# Side-chain swaps in a nanobody against an archaeal DUF424 protein

A methionine on a loop near the end of the chain marked one edge of the binding site on this target, a DUF424 domain-containing protein from Archaea. The rest of the site spanned strands, helices and loops, mixing hydrophobic side chains with polar and charged ones.

Target sequence: MISIRIYQRGNDLLLGACDEKLLGKKFEDGKFQIDVRREFYDGERITPEALKKLLEDATIANLVGKDTIKCAIEAGFVDPECIIKIKGVPHAQMVRMLQ

Starting nanobody (VHH), 125 residues: QVQLQESGGGLVQAGGSLRLSCTTSGFISNIIAISWFRQAPGEEREFVGAIEYARSKTYYADSVKGRFTISRDNAKNTFYLQMNSLKTEDTAVYYCAALVLFPGYGPDPELEYYWGQGTQVTVSS

Structure prediction before any mutation:
Amino acid sequence: MISIRIYQRGNDLLLGACDEKLLGKKFEDGKFQIDVRREFYDGERITPEALKKLLEDATIANLVGKDTIKCAIEAGFVDPECIIKIKGVPHAQMVRMLQ
Amino acid sequence: QVQLQESGGGLVQAGGSLRLSCTTSGFISNIIAISWFRQAPGEEREFVGAIEYARSKTYYADSVKGRFTISRDNAKNTFYLQMNSLKTEDTAVYYCAALVLFPGYGPDPELEYYWGQGTQVTVSS
């Protein structure tokens, strides 16, 4: 299951999403870190299929974890070569600049 | 915590080419887009183009479309603005900017631009 929180910021629909099992964990390797803070990521539990639909509406998404990132790659919003991994945990931020 | 440094500006004749560089450093995992803006004296800052960080999709203002190209070198954490077929109207200070998402410490994430210092491009006739 994927944990997701939704934020409306003016014209931006922003998603904070992560693999549920990563909630509350922190990963770092020098100057890179991923802090999967519950305040940002802990929300509704959804399926990967539901996340793919939400990503079509989102303008920005902050994504952590293998299952979460797979959804964004399959939806065409994240290129695998642009993903950052820290301790084997993938992280990416998606944006859709509509014009 | 994200830092940008531009380079490559200078004087060039109309019809010529110039390549600007924008080197990023710091906590680059928070960057969602890199944009180029320009500002001529007495004018407001104008969007030139942008690249989505996660998939390298590019966007351009109509005034530069077909002449300017944004690219990146992930190994160097550097983004480029290739400017071809330059016109005197392209004379400006060019800025790169990173749009950054901070998850925040509460329920409200923060979106901020971080700006480079700017580099002067002058196109002579």

All structures and outcomes here were computed, so each verdict reflects a predicted interface score and no measured affinity. Residues are numbered sequentially along each chain, without an antibody numbering scheme. Every swap was made in the binder, and each design was compared with the running best, initially the starting nanobody.

## 1. N30S

The CDR1 swap N30S was predicted to boost binding, and this design became the running best. Asparagine and serine both hydrogen-bonded to target Q93 through their backbone, so the contacts did not explain the gain. The smaller polar side chain may simply have been easier to accommodate beside that bond.

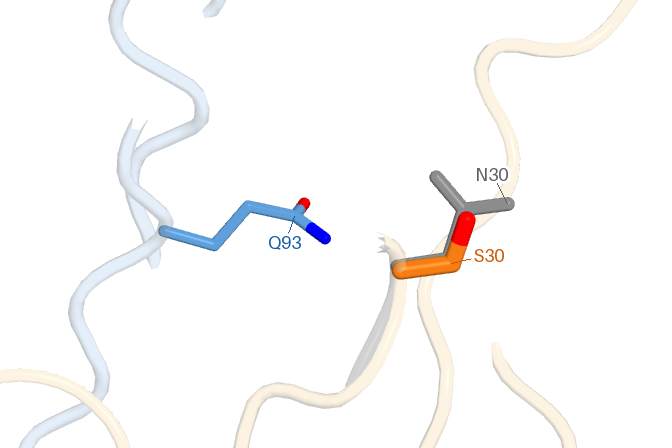
N30S beside target Q93, with the old side chain in gray, the new one in orange and the target in blue. Dashes in these pictures mark polar contacts in a single prediction; a bond that most other predictions lack is treated as absent in the text.

## 2. Y59M

Y59M, in CDR2, left the score about level and was not kept. Methionine lay against target M97, as tyrosine had. A flexible nonpolar chain apparently served this contact as well as an aromatic ring.

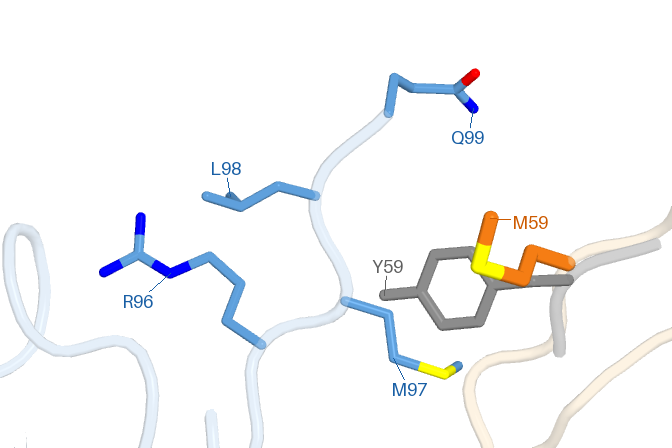
Y59M with target R96, M97, L98 and Q99.

## 3. G104E

The predicted effect of G104E in CDR3 was neutral, and glycine stayed. Its backbone hydrogen bond to target R37 gave way to a glancing contact from the glutamate, and binder P109 lost its packing against target L14. Placing an acid near the arginine produced no salt bridge in the model.

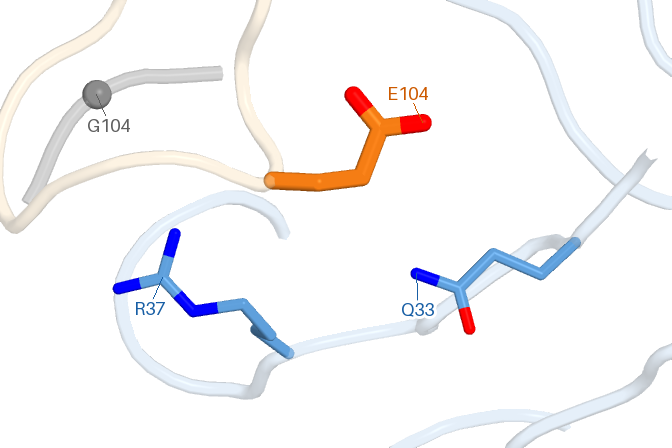
G104E near target Q33 and R37, with the old binder laid onto the new pose.

## 4. Y53F and A54V

Together, the CDR2 swaps Y53F and A54V were far inferior by the score and were dropped. Binder Y53 had only grazed target C82, whereas binder A54 had nestled against target V78 and M94 and shared a backbone-to-backbone hydrogen bond with target D79.

The new design could not be placed reliably on the target, leaving no contacts to compare. A branched valine might have crowded the close approach of the two backbones, but the loss of the tyrosine hydroxyl could not be ruled out as a cause.

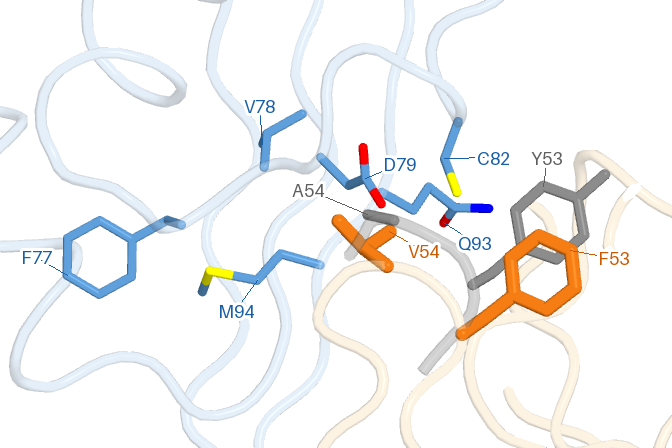
Y53F and A54V with target residues including V78, D79, C82 and M94.

## 5. Y105N

Y105N in CDR3 made no appreciable difference to predicted binding, so the running best stood. Tyrosine had brushed target R37, while asparagine formed a hydrogen bond with it. Such a bond competes with water, which may be why it brought no net benefit.

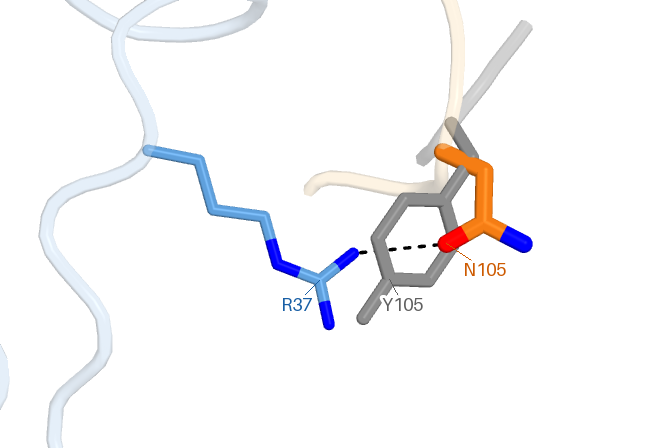
Y105N beside target R37.

## 6. D108P

The design carrying D108P scored about the same as the running best and was set aside. This CDR3 aspartate had made marginal contact with target Y7. Proline instead rested on target R9, and neighbouring binder P107 gained packing against target Y7. The extra contact here did not translate into a better prediction.

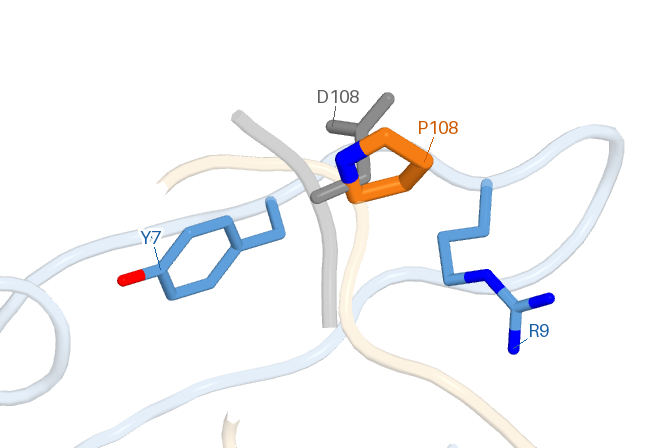
D108P with target Y7 and R9.

## 7. Y59W and L111Y

Pairing Y59W in CDR2 with L111Y in CDR3 was predicted to diminish binding, and neither was kept. Tryptophan retained the contact with target M97 and reached target Q99. The new tyrosine kept leucine's contact with target I60, leaned on target R9 and hydrogen-bonded to target D12.

These added contacts did not account for the decline. Fitting in the larger rings may have carried a cost, though neither swap was tested alone.

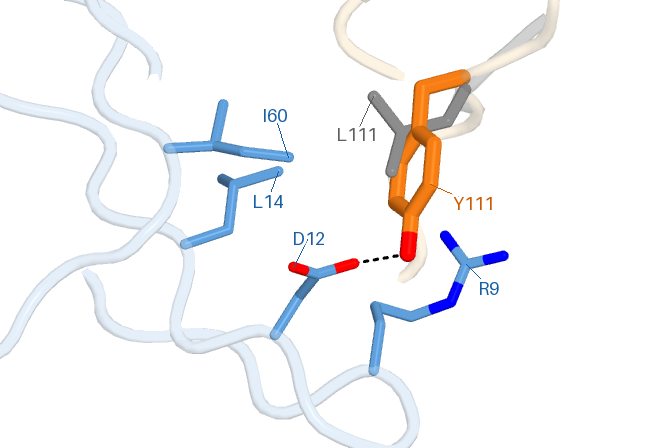
L111Y among target R9, D12, L14 and I60.

## 8. I32T

I32T in CDR1 had a neutral predicted effect and was not carried forward. Isoleucine had lain across target I60, Q93 and V95, all on strands. The smaller, more polar threonine no longer reached target I60, suggesting that isoleucine had gained little from that contact.

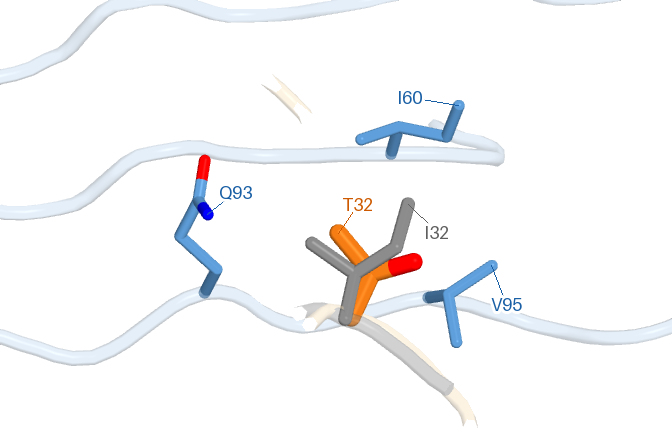
I32T against target I60, Q93 and V95.

## 9. S56G

With S56G in CDR2, the design was inferior by the score, and serine was retained. Serine had lightly touched target D79 and C82, while glycine made no consistent target contact. Because those contacts were faint, a plausible cause was that glycine loosened the loop carrying binder A54 and R55.

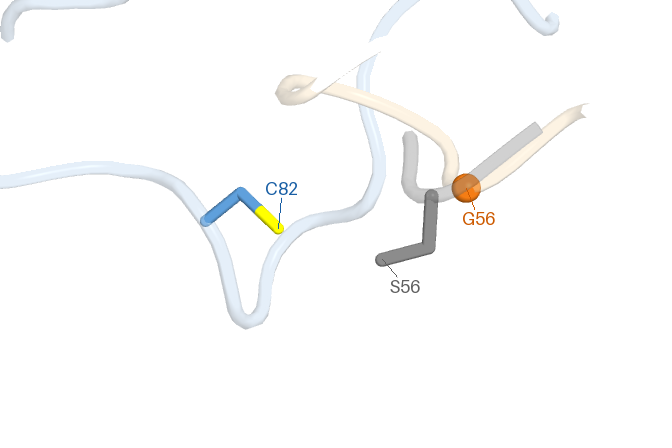
S56G near target C82.

## 10. S29T and I32L

The combined predicted effect of S29T and I32L was positive, and both CDR1 swaps joined N30S in the running best. Serine had skimmed target F32, Q33, I84, H91 and Q93, whereas threonine, with its extra methyl group, settled against the hydrophobic target I84.

Leucine covered target I60, Q93 and V95 just as isoleucine had, although it branches farther from the backbone and so presents a different shape. This design alone could not divide the credit between the swaps.

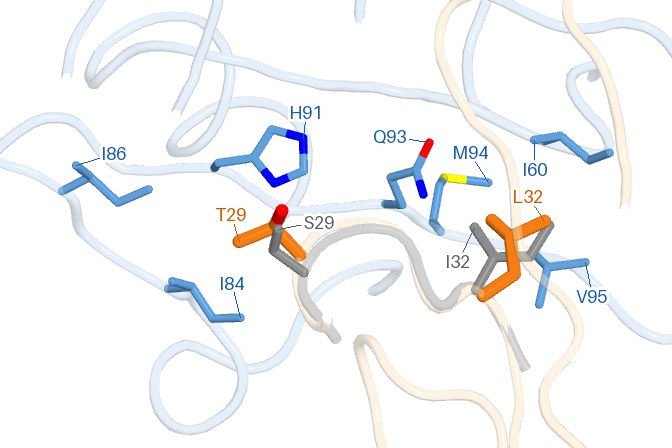
S29T and I32L with target residues including I60, I84, Q93 and V95.

## 11. L99F

L99F, at the start of CDR3, was superior by the score and entered the running best. Leucine had made no persistent contact with the target, and phenylalanine just reached target I60. So light a touch hardly explained the gain. The ring may also have filled space at the interface edge or supported the binder's own loops.

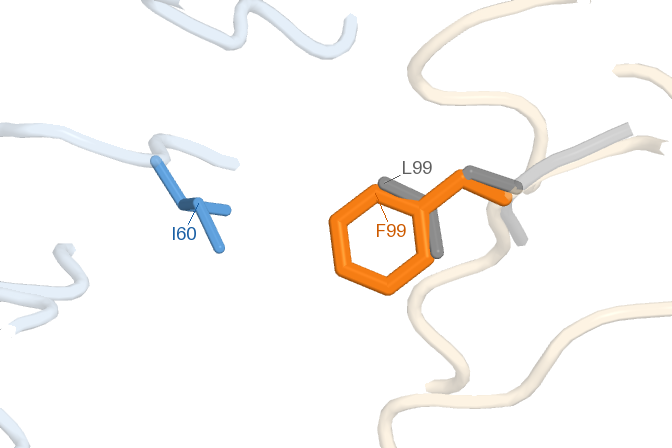
L99F beside target I60.

## 12. I28L and L32M

The CDR1 pair I28L and L32M had a negative predicted effect and was discarded. Binder I28 had packed against target F32 and I84, but leucine kept only the former. Methionine at binder position 32 preserved the contacts with target I60, Q93 and V95, and binder T29 gained a backbone hydrogen bond to target Q93.

Either the lost hydrophobic contact or the cost of ordering a flexible methionine could have been responsible.

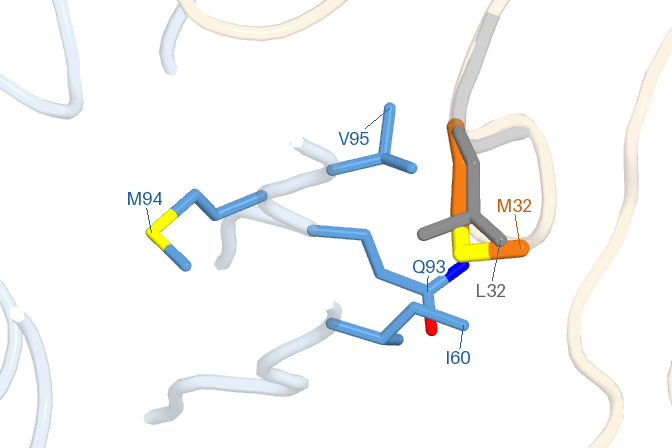
L32M with target I60, Q93, M94 and V95.

## 13. E52Y and A54N

E52Y with A54N, both in CDR2, was predicted to diminish binding sharply, and the running best was unchanged. Tyrosine reproduced glutamate's packing against target V95 and M97 and its hydrogen bond to the target M97 backbone. Asparagine kept the backbone pairing with target D79 but gave up alanine's contacts with target V78 and M94. It lay instead against target A92 and Q93 and hydrogen-bonded to the backbones of target C82 and Q93.

The changes spread further. Binder R55 shifted from target F77 to target D79, binder A50 left target M97, and binder L101 lost its backbone hydrogen bond to target Q93. Binder T29 and S56 gained backbone hydrogen bonds to target Q93 and D79, respectively. New polar contacts seemed a poor exchange for hydrophobic packing. As in design 4, a larger residue at binder position 54 accompanied a large loss, but again a second swap prevented firm attribution.

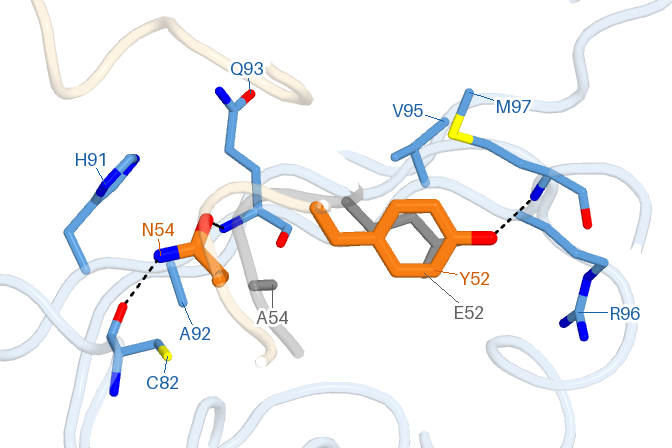
E52Y and A54N with target residues including C82, A92, Q93, V95 and M97.

## 14. A33I

The single CDR1 swap A33I was far inferior by the score and was not adopted. Alanine had scarcely met target V95 and M97, while isoleucine pressed against both. Although the chemistry looked compatible, the result suggested too little room for a bulky, branched side chain, whether against the target or within the binder.

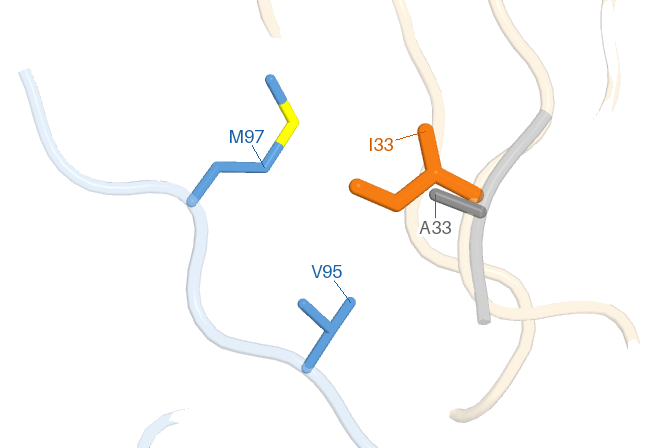
A33I beside target V95 and M97.

## 15. L32I

L32I, which restored the starting residue in CDR1, was predicted to diminish binding, so leucine stayed. Both isomers contacted target I60, Q93 and V95, and the isoleucine design even added a backbone hydrogen bond from binder T29 to target Q93.

This comparison isolated a preference for leucine that the contacts did not reveal. Isoleucine and threonine, which had scored alike in design 8, both branch next to the backbone, and leucine's more distant branch may have fitted the strand surface better.

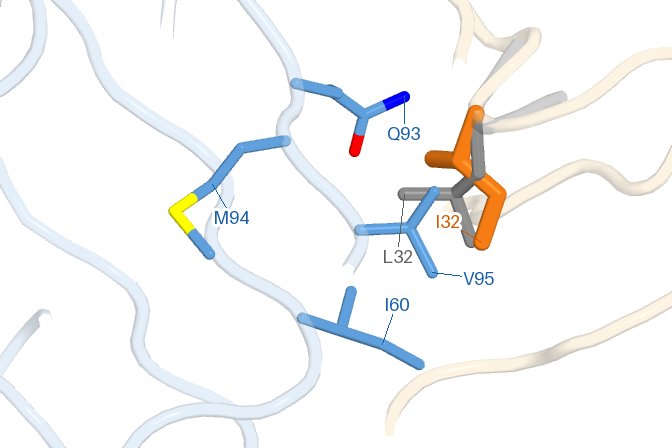
L32I with target I60, Q93, M94 and V95.

## 16. Y59L

Predicted binding was essentially unchanged by Y59L in CDR2, and tyrosine remained. Leucine took over the packing against target M97, as methionine had in design 2. The position appeared to accept several hydrophobic shapes.

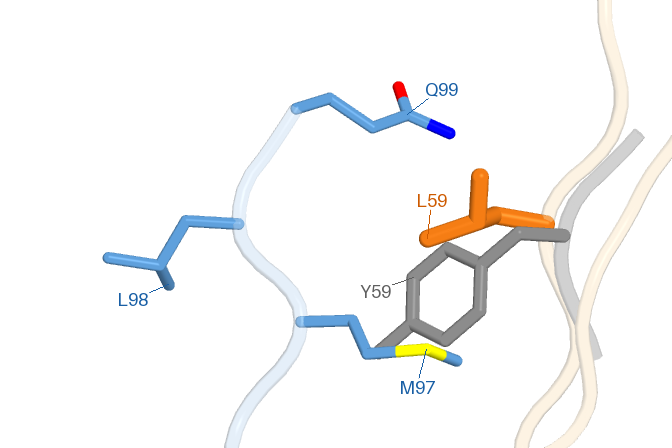
Y59L near target M97, L98 and Q99.

## 17. P107S

P107S in CDR3 was neither superior nor inferior by the score and was left out. Proline had grazed target R5 and Y7, and serine made similarly faint contact with target Y7 and R9. The rigidity of proline seemed dispensable at this peripheral position.

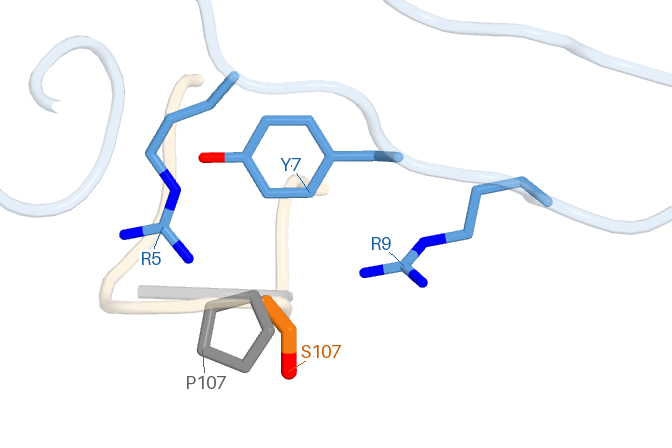
P107S with target R5, Y7 and R9.

## 18. F99G

For F99G in CDR3, the predicted effect was negative, and phenylalanine was kept. Removing the side chain ended the light contact with target I60. Elsewhere, binder I28 lost its packing against target F32, and binder framework residue N74 lost its hydrogen bond to the backbone of target E81. Together with the gain over leucine in design 11, this suggested that the ring helped hold the wider interface in position.

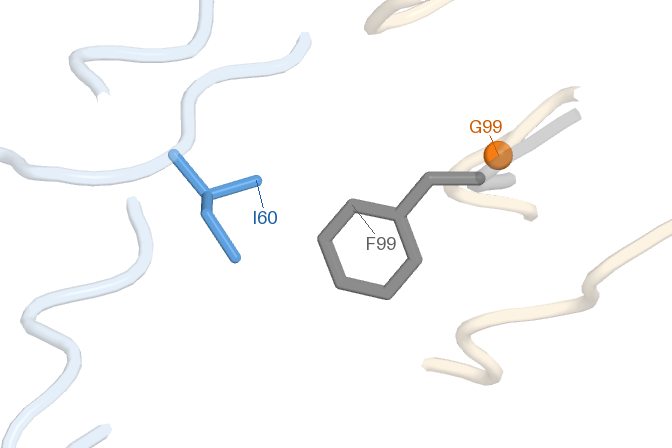
F99G beside target I60.

## The overall best design

Design 11 ranked highest, carrying S29T, N30S, I32L and L99F. It was far superior to the start by the score, and its interface was predicted with moderate confidence.

Final sequence: QVQLQESGGGLVQAGGSLRLSCTTSGFITSILAISWFRQAPGEEREFVGAIEYARSKTYYADSVKGRFTISRDNAKNTFYLQMNSLKTEDTAVYYCAAFVLFPGYGPDPELEYYWGQGTQVTVSS

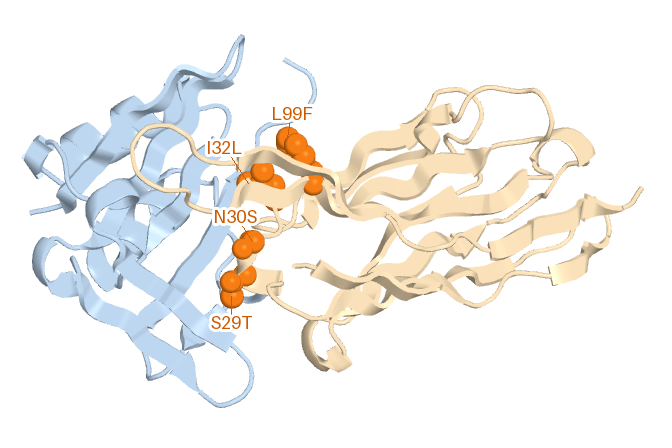
The whole final complex, with the target in pale blue, the binder in pale orange and the side chains that differ from the start as orange spheres.

## What the predictions favored against this target

The predictions favored closely fitted side chains in CDR1. Binder I28 and T29 covered target F32 and I84, although neither position was varied alone. Serine was preferred to asparagine at binder position 30, whose backbone bonded to target Q93, and leucine was preferred to isoleucine at binder position 32, over target I60, Q93 and V95. Binder position 33 did far better as a small alanine than as isoleucine.

In CDR2, binder A50, E52 and Y59 gathered around target M97, with methionine or leucine serving about as well as the tyrosine. Binder A54 sat against target V78 and M94 while pairing with the backbone of target D79, and binder R55 engaged target G76 and F77. Keeping this loop as it was, serine at position 56 included, was the best-supported choice.

In CDR3, the predictions favored phenylalanine at binder position 99. Binder L101, P103, P109 and L111 supplied nonpolar packing across target Y7, L14, F40 and I60, while the swaps tried at binder positions 104, 105, 107 and 108 made little difference.

The predictions argued against extra bulk at binder position 33, glycine at 56 or 99 and, less certainly, larger residues at 54 or larger aromatics at 59 and 111 together. They favored hydrophobic side chains sized to the available space, and added contacts or hydrogen bonds alone were no reliable sign of a better design.